Client: How does a binder grip a site where exposed tyrosines, a valine and a proline lie among lysines and arginines? It has greasy surface to cover and charges to accommodate. My target is a putative transcriptional regulator from Bacillota, and my design is a 73-residue minibinder.

Target: MIEDMIENADCPCHGTNLEKLIHPAILTLLMAEELHGYSIVKKLPENCMLQGRKPDPSGVYRCLKSMEQQGYVTSVWNISNPGQAKRLYRITDDGIRCLQTWINTLEDYYRSLGLFLSFAKNAVLNNTADNNKEDHPH

Starting binder: DEDAERNARIRRLLRRLFRRLRREGRLSETDEAAFEYFEDAYYDGGSVRDAFAENREGDPGMEEAREILREVQ

Structure prediction before any mutation:
């Protein structure tokens, strides 16, 4: 059995590349309703793409700004009290098309991922079997 | 109560710090994003200190904020 020996800082074994799916996750949340950035940060872990880990909030806010600059979302200031303003985000038609493209890409990747996972599991299992110290009893 | 008063004091200190850093041109894009998150947390009745701790990046504005937060009881 391979043990996780990686510390928390820059640990690649814990799937840090999964954070690249934050863009389609945000767009998916905004398909259902308009949301403030704070709500988006809180809702992202529930969508399983982060494996329960909380996203870095400033990274999410930069991602929202980037998607707005690219035209995938828009925002308005929601001013409820003097001195308080929160940005309300909504998905655009271009954002919906972007999400549809993501879905197609992810479906293809999902179908291929099972084969890769079986390959990786067999490699680990075969290495463990080769290292069995009981090979000598007979 | 004391928790609400502490939370409001932390918010005021962070707002003052970030206004100064912004005037000095010393806020990164990450610092500005983090600041907006702190303000949103406060608006929703959340803890500004806890919202700050959720950010793992160490840009200059965040480092100065950490020093201020260490001094607040």
């Amino acid at each position: 059995m391979i043990e996780d020996m990686i510390e928390n800082a820059d640990c690649p074994c814990h799937g840090t590349n999964l954070e690249k799916l934050i863009h389609p996750a945000i767009l998916t949340l905004l398909m259902a309703e308009e949301l403030h950035g704070y709500s988006i940060v809180k809702k992202l872990p529930e969508n399983c793409m982060l494996q329960g880990r909380k996203p870095d909030p400033s990274g999410v806010y930069r991602c929202l700004k980037s998607m707005e600059q690219q035209g995938y979302v828009t925002s308005v200031w929601n001013i409820s009290n003097p001195g308080q303003a929160k940005r309300l985000y909504r998905i655009t038609d271009d954002g919906i098309r972007c999400l549809q493209t993501w879905i197609n890409t992810l479906e293809d990747y999902y179908r291929s991922l099972g084969l890769f996972l079986s390959f990786a599991k067999n490699a680990v299992l075969n290495n463990t079997a080769d290292n069995n110290k009981e090979d000598h009893p007979h | 109560d004391e928790d609400a008063e502490r939370n409001a004091r932390i918010r005021r200190l962070l707002r003052r710090l970030f206004r100064r850093l912004r005037r000095e041109g010393r806020l990164s894009e990450t610092d500005e994003a983090a600041f907006e998150y702190f303000e949103d947390a406060y608006y929703d009745g959340g803890s500004v200190r806890d919202a700050f701790a959720e950010n793992r990046e160490g840009d200059p504005g965040m480092e100065e904020a950490r020093e201020i937060l260490r001094e607040v009881q």

Consultant: Every structure and binding effect here is computed, not measured. The binder's second helix lies against target Y38, Y61 and nearby basic residues, while its third helix and the following loop meet target K42 and the stretch from K54 to S58.

Client: What does D40K+E54M do to the starting binder?

Consultant: It brings a large predicted loss. Binder D40, in helix 2, hydrogen-bonds to target Y61, and binder E54, in helix 3, forms a salt bridge with target K42. The mutant has no reliable pose, but removing two acids and adding a lysine plausibly suits this basic surface poorly.

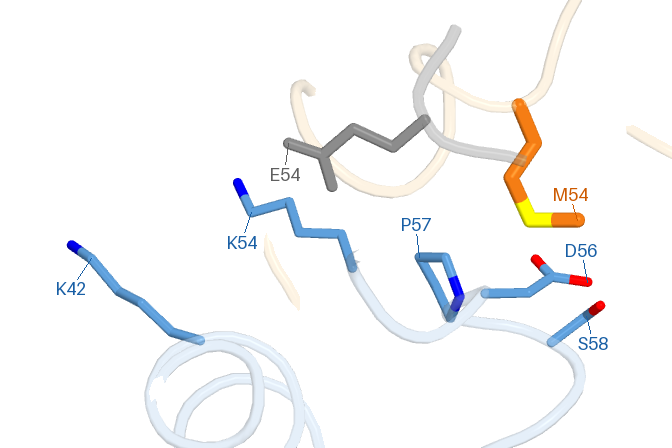
E54M near target K42 and P57, with the old side chain gray, the new one orange and target residues blue. In every panel, a dashed line is a polar contact in that particular model; the description keeps to bonds found in a majority of the models.

Client: And D44I+R56D?

Consultant: That is predicted to be neutral, so the start remains the running best. Isoleucine still rests on target Y38 but gives up the salt bridge to target K86. The new loop aspartate loses arginine's hydrogen bond to the target K54 backbone and faces a like charge in target D56, yet keeps a backbone hydrogen bond to that residue.

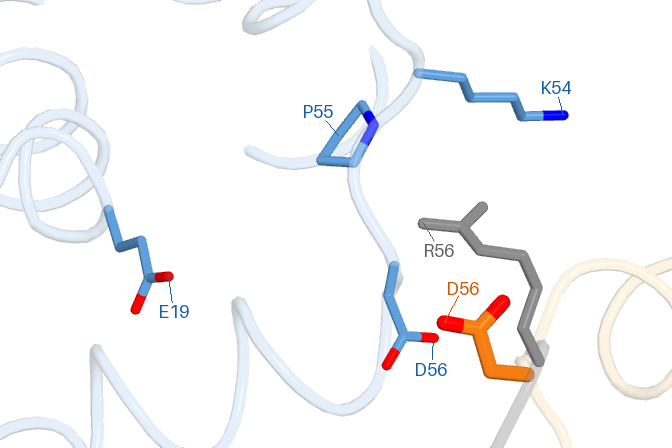
R56D beside target K54, P55 and D56.

Client: What about E29S+N55M?

Consultant: It ranks lower. Serine only grazes target R62, where glutamate packs. Methionine keeps the loop against target P57 without asparagine's hydrogen bonds to target S58. Binder Y37 and R56 also lose hydrogen bonds to target K42 and D56, respectively, so the long methionine may disturb its surroundings, though neither swap is isolated.

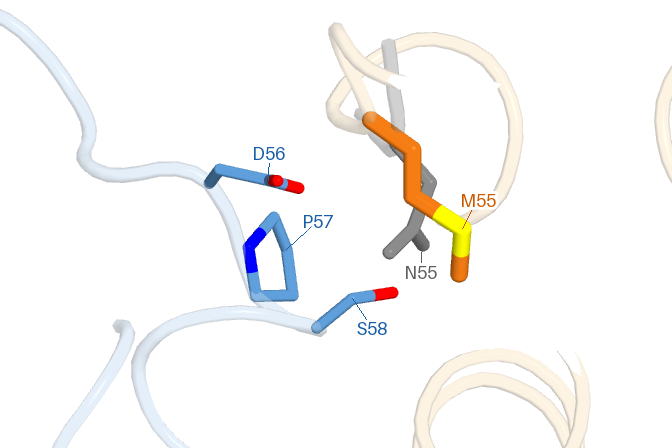
N55M with target D56, P57 and S58.

Client: How does E36V+R56Y fare?

Consultant: It is predicted to be deleterious. Valine preserves the packing of binder E36 on target Y61 but cannot form its salt bridge to target R87. Tyrosine makes no lasting contact where binder R56 holds target K54 and D56. Either missing polar attachment could matter.

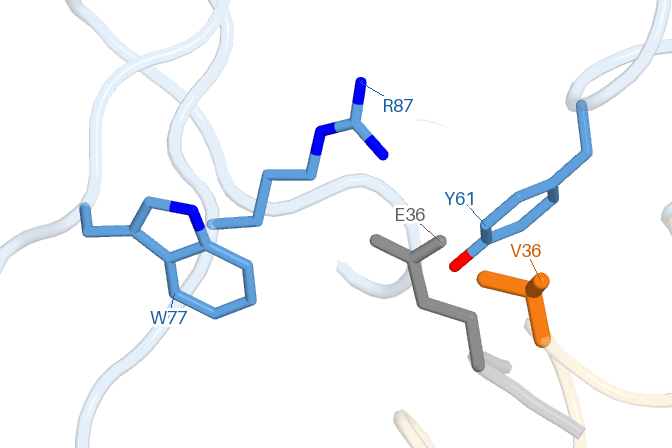
E36V among target Y61, W77 and R87.

Client: Suppose the mutant is A34V+E54Y+N55K+E57N.

Consultant: It ranks far lower and cannot be placed with confidence. The swaps remove the acid that pairs with target K42 and put a long, charged lysine where binder N55 meets target P57 and S58. Both are plausible causes, but four simultaneous swaps leave the blame open.

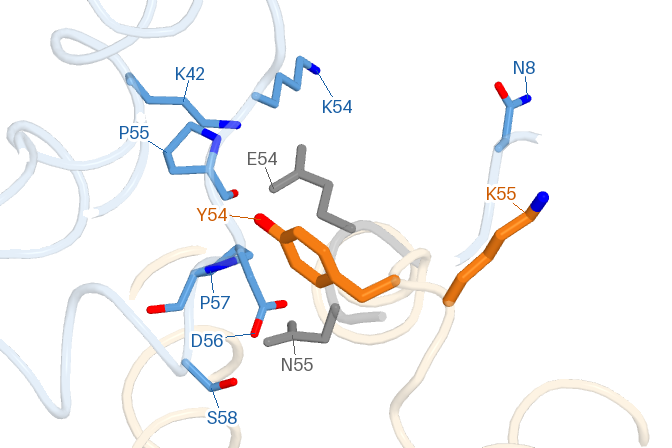
E54Y+N55K laid onto the earlier design's pose, near target K42, P57 and S58.

Client: What comes of E29R+D44E?

Consultant: A predicted gain, making this the running best. Binder R29 hardly reaches target R62, while binder E44 keeps aspartate's packing on target Y38 and salt bridge to target K86. The longer acid may reach more comfortably, but the contacts don't really explain the gain.

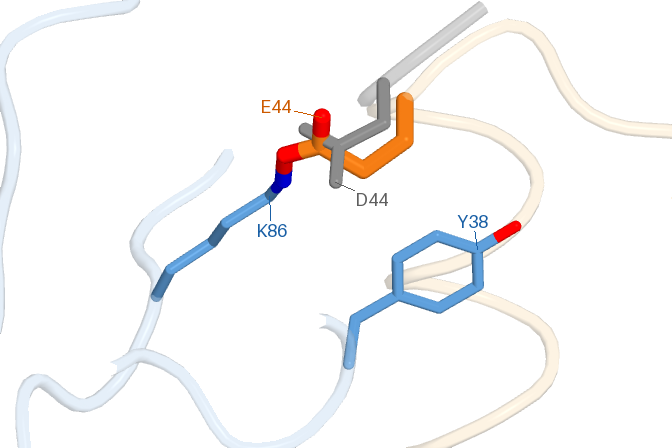
D44E next to target Y38 and K86.

Client: From there, what does A41P+N55Y+R56K+E57F do?

Consultant: The predicted loss is large, with no dependable pose. Binder A41 sits in helix 2 against target Y38, and proline, lacking a backbone NH, may distort that helix. The other swaps rebuild the loop facing target D56, P57 and S58, where two new rings might not fit.

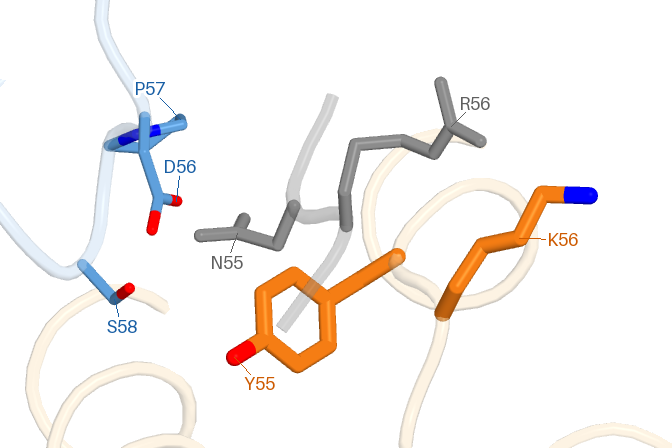
N55Y+R56K by target D56, P57 and S58.

Client: And R29V+E36A+D40S+R56G?

Consultant: It ranks far lower, and its placement is uncertain. In the running best, binder E36 pairs with target K65 and R87, and binder D40 hydrogen-bonds to target Y61. Trimming both acids probably weakens the charge match, while glycine may loosen the loop.

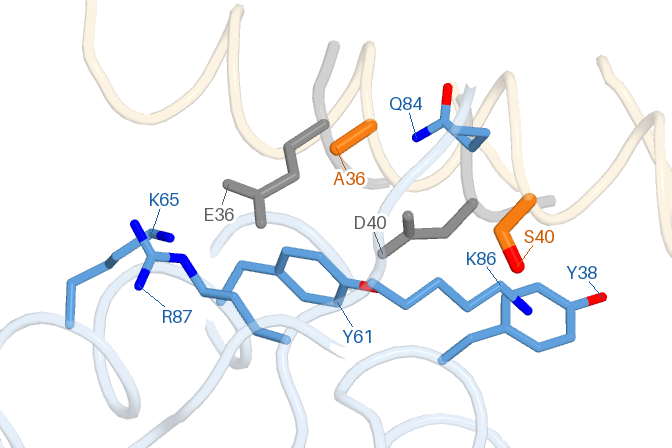
E36A+D40S laid onto the earlier design's pose, with target Y38, Y61, K65 and R87.

Client: What happens with A34G+E36A?

Consultant: There is a predicted loss. Binder A36 still touches target Y61, but the salt bridges to target K65 and R87 disappear. As with valine here, packing alone seems insufficient. Binder position 34 only brushes target S58 either way, although glycine could destabilize the helix.

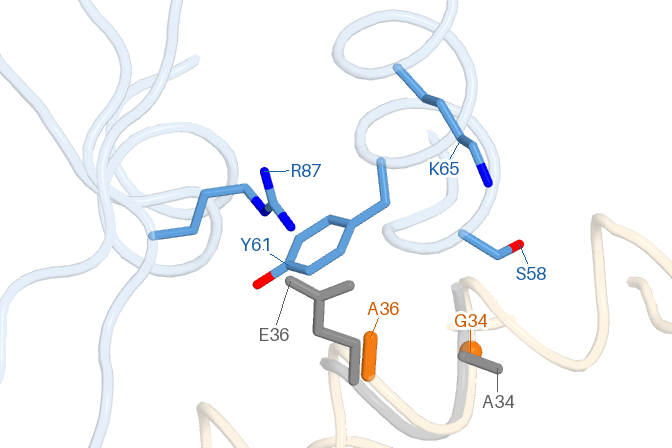
A34G+E36A near target S58, Y61, K65 and R87.

Client: How about E36M+Y37L?

Consultant: That is predicted to be strongly deleterious, leaving no trustworthy pose. Binder Y37, in helix 2, nestles among target Y38, V41, P57 and Y61. Leucine is hydrophobic too, but may not fill that space as a flat ring does, and methionine removes the neighboring acid.

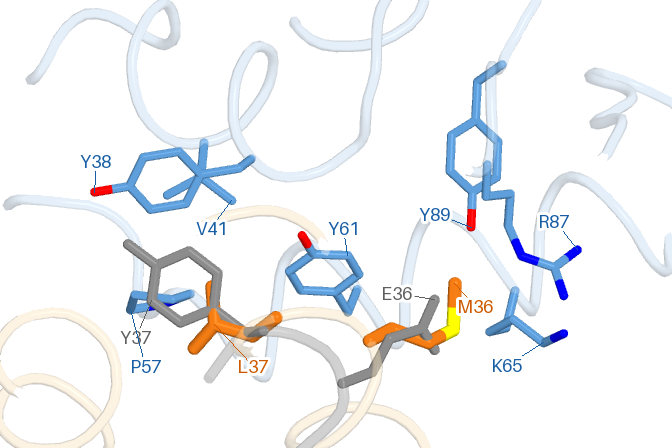
E36M+Y37L amid target Y38, V41, P57, Y61 and K65.

Client: What does Y37F+E54L give?

Consultant: A large predicted loss. Phenylalanine still meets target Y38, P57 and Y61, but loses contact with target V41 and the hydrogen bond to target K42. Leucine lies on target P57 and S58 without glutamate's salt bridge. Target K42 thus loses both partners, a plausible cause, and the hydrogen bond from binder T30 to target R62 also goes.

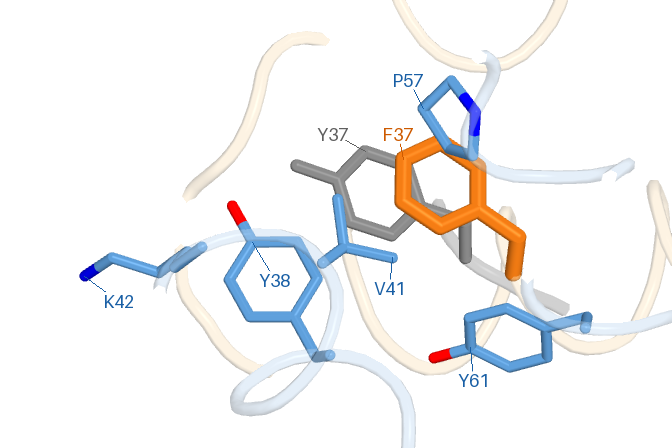
Y37F with target Y38, V41, K42, P57 and Y61.

Client: Where does E39T+N55V land?

Consultant: It ranks about level and is not carried forward. Binder position 39 has no stable contact before or after. Valine stays on target P57 while giving up the hydrogen bonds to target S58, suggesting that a compact hydrophobic residue can do without them.

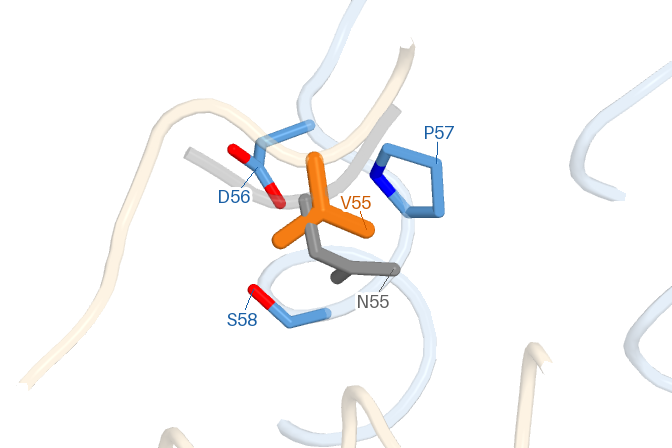
N55V alongside target D56, P57 and S58.

Client: What about D1S+E5R+Y43V+G46V?

Consultant: It ranks higher and becomes the running best. Binder V46, in a loop, packs against target Y38, where glycine has no steady contact. Binder V43 touches target K86 as well as Q84, while binder positions 1 and 5 stay off the interface. Binder D40 shifts from target Y38 to hydrogen-bond with target H36, although binder T30 and Y37 lose their hydrogen bonds. The added nonpolar packing may help, but no single swap can take the credit.

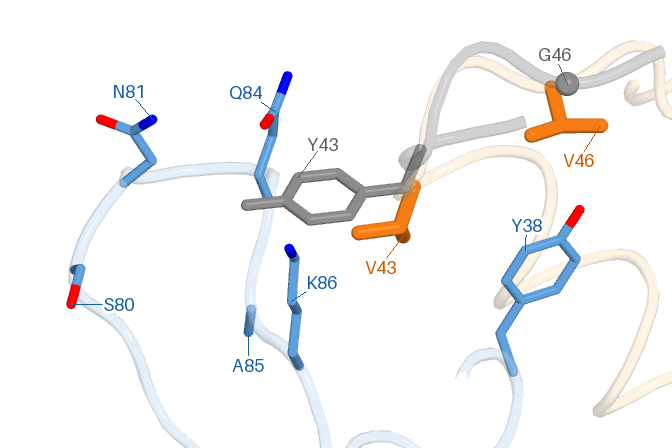
Y43V+G46V near target Y38, Q84 and K86.

Client: On that background, what does E36P+Y37A do?

Consultant: It produces a large predicted loss, without a credible pose. Proline removes the acid serving target K65 and R87 and may bend helix 2. Alanine is probably much too small to replace the ring lying among target Y38, V41, P57 and Y61.

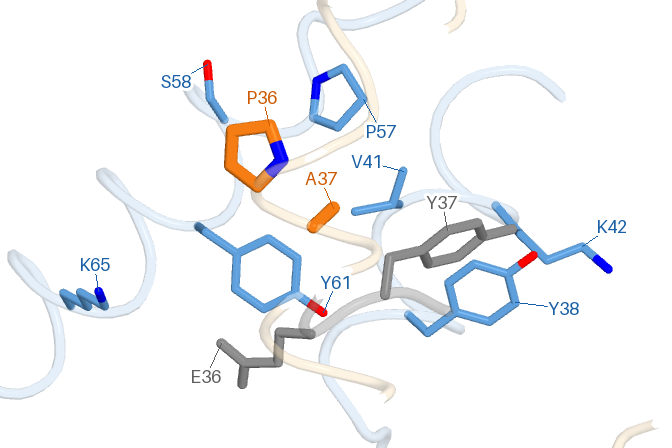
E36P+Y37A with target Y38, V41, P57, Y61 and K65.

Client: And V46L+R56N?

Consultant: This mutant ranks far lower. Leucine still contacts target Y38, but asparagine only skims target D56, losing arginine's salt bridge and backbone hydrogen bond there, plus the bond to the target K54 backbone. The earlier, neutral mutant with aspartate here keeps the backbone bond to target D56, so loop placement may matter more than charge. Leucine's extra bulk could also contribute.

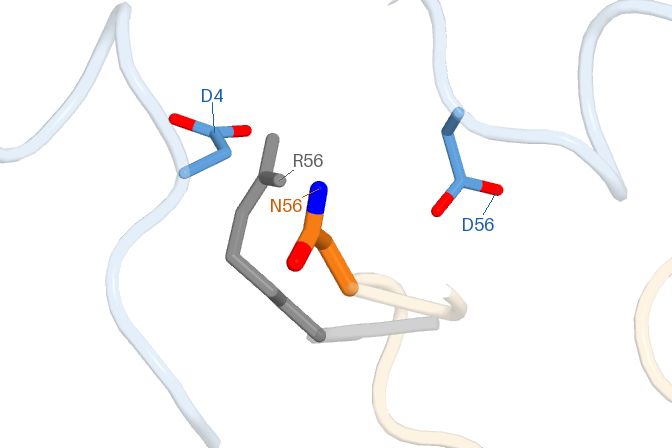
R56N near target D4 and D56, with the old binder laid onto the new pose.

Client: How does Y37S+E54M compare?

Consultant: It is predicted to be highly deleterious, and no pose is convincing. Small, polar serine is unlikely to cover the hydrophobic patch under binder Y37, and methionine cannot replace the charge that binder E54 offers target K42.

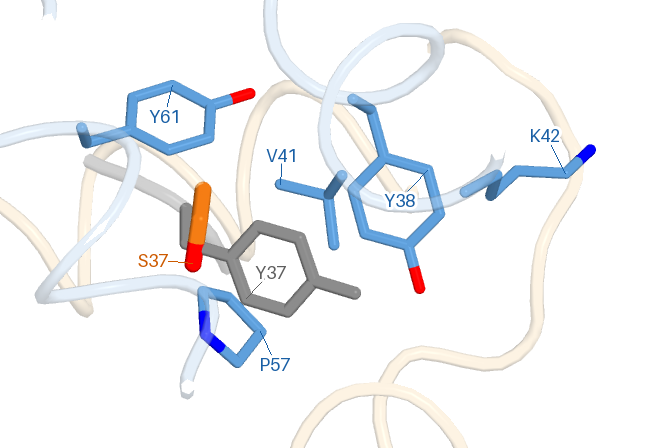
Y37S among target Y38, V41, K42, P57 and Y61.

Client: What is the effect of N55V+E63R?

Consultant: It is predicted to be beneficial and becomes the running best. Valine again keeps target P57 and drops the bonds to target S58; binder R63, in helix 4, makes no steady contact. Binder T30 regains its hydrogen bond to target R62 and binder E57 gains a salt bridge to it, while binder R56 loses its bridge to target D56. Since N55V also appears in a neutral mutant, the gain may depend on E63R or the changed background.

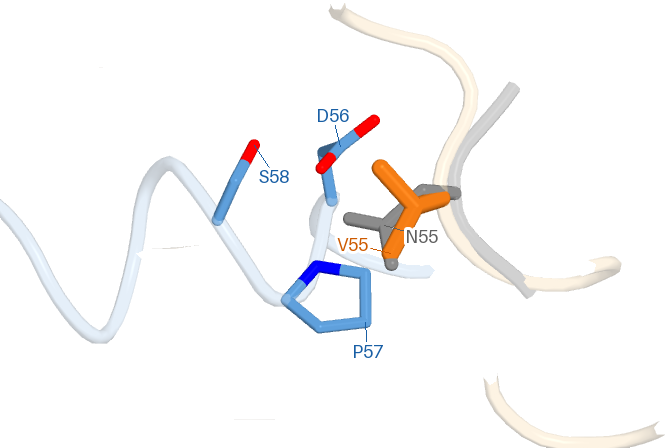
N55V facing target D56, P57 and S58.

Client: And D40Y+R56N?

Consultant: That is a large predicted loss, with no reliable placement. Binder D40 hydrogen-bonds to target H36 and Y61, and a bulky tyrosine may not fit between them. Asparagine may also unseat the loop from target K54 and D56.

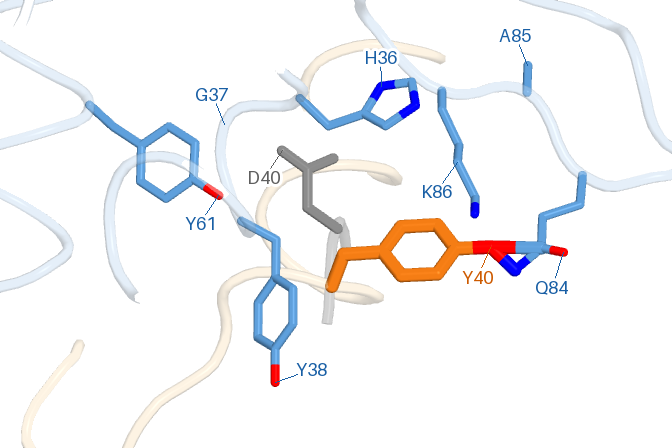
D40Y beside target H36, Y38, Y61 and K86.

Client: Which design is best overall?

Consultant: The one carrying D1S+E5R+E29R+Y43V+D44E+G46V+N55V+E63R. It ranks far higher than the start, and its interface is confidently predicted.

Final binder: SEDARRNARIRRLLRRLFRRLRREGRLSRTDEAAFEYFEDAYVEGVSVRDAFAEVREGDPGMREAREILREVQ

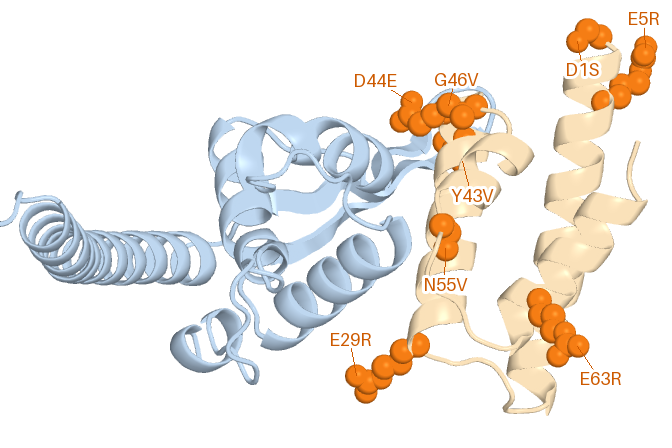
The whole final complex, with the target pale blue, the binder pale orange and side chains that differ from the start as orange spheres.

Client: So what does this target want from a binder?

Consultant: The predictions favor a hydrophobic center edged with acids, though swaps come in groups, so individual roles are inferred. Binder Y37 supplies the central ring against target Y38, V41, P57 and Y61. Compact nonpolar residues surround it: binder A41 and V46 on target Y38, V43 on target K86, and V55 on target P57.

Among the binder's acids, E36 pairs with target K65, E44 with target K86 and E54 with target K42, while the short D40 hydrogen-bonds to target H36 and Y61. Binder R56 holds the loop against target K54 and D56, and binder T30 and E57 engage target R62.

The predictions disfavor shrinking binder Y37, stripping the acids from positions 36, 40 and 54, putting proline in helix 2, and loop swaps that break the backbone hydrogen bond to target D56.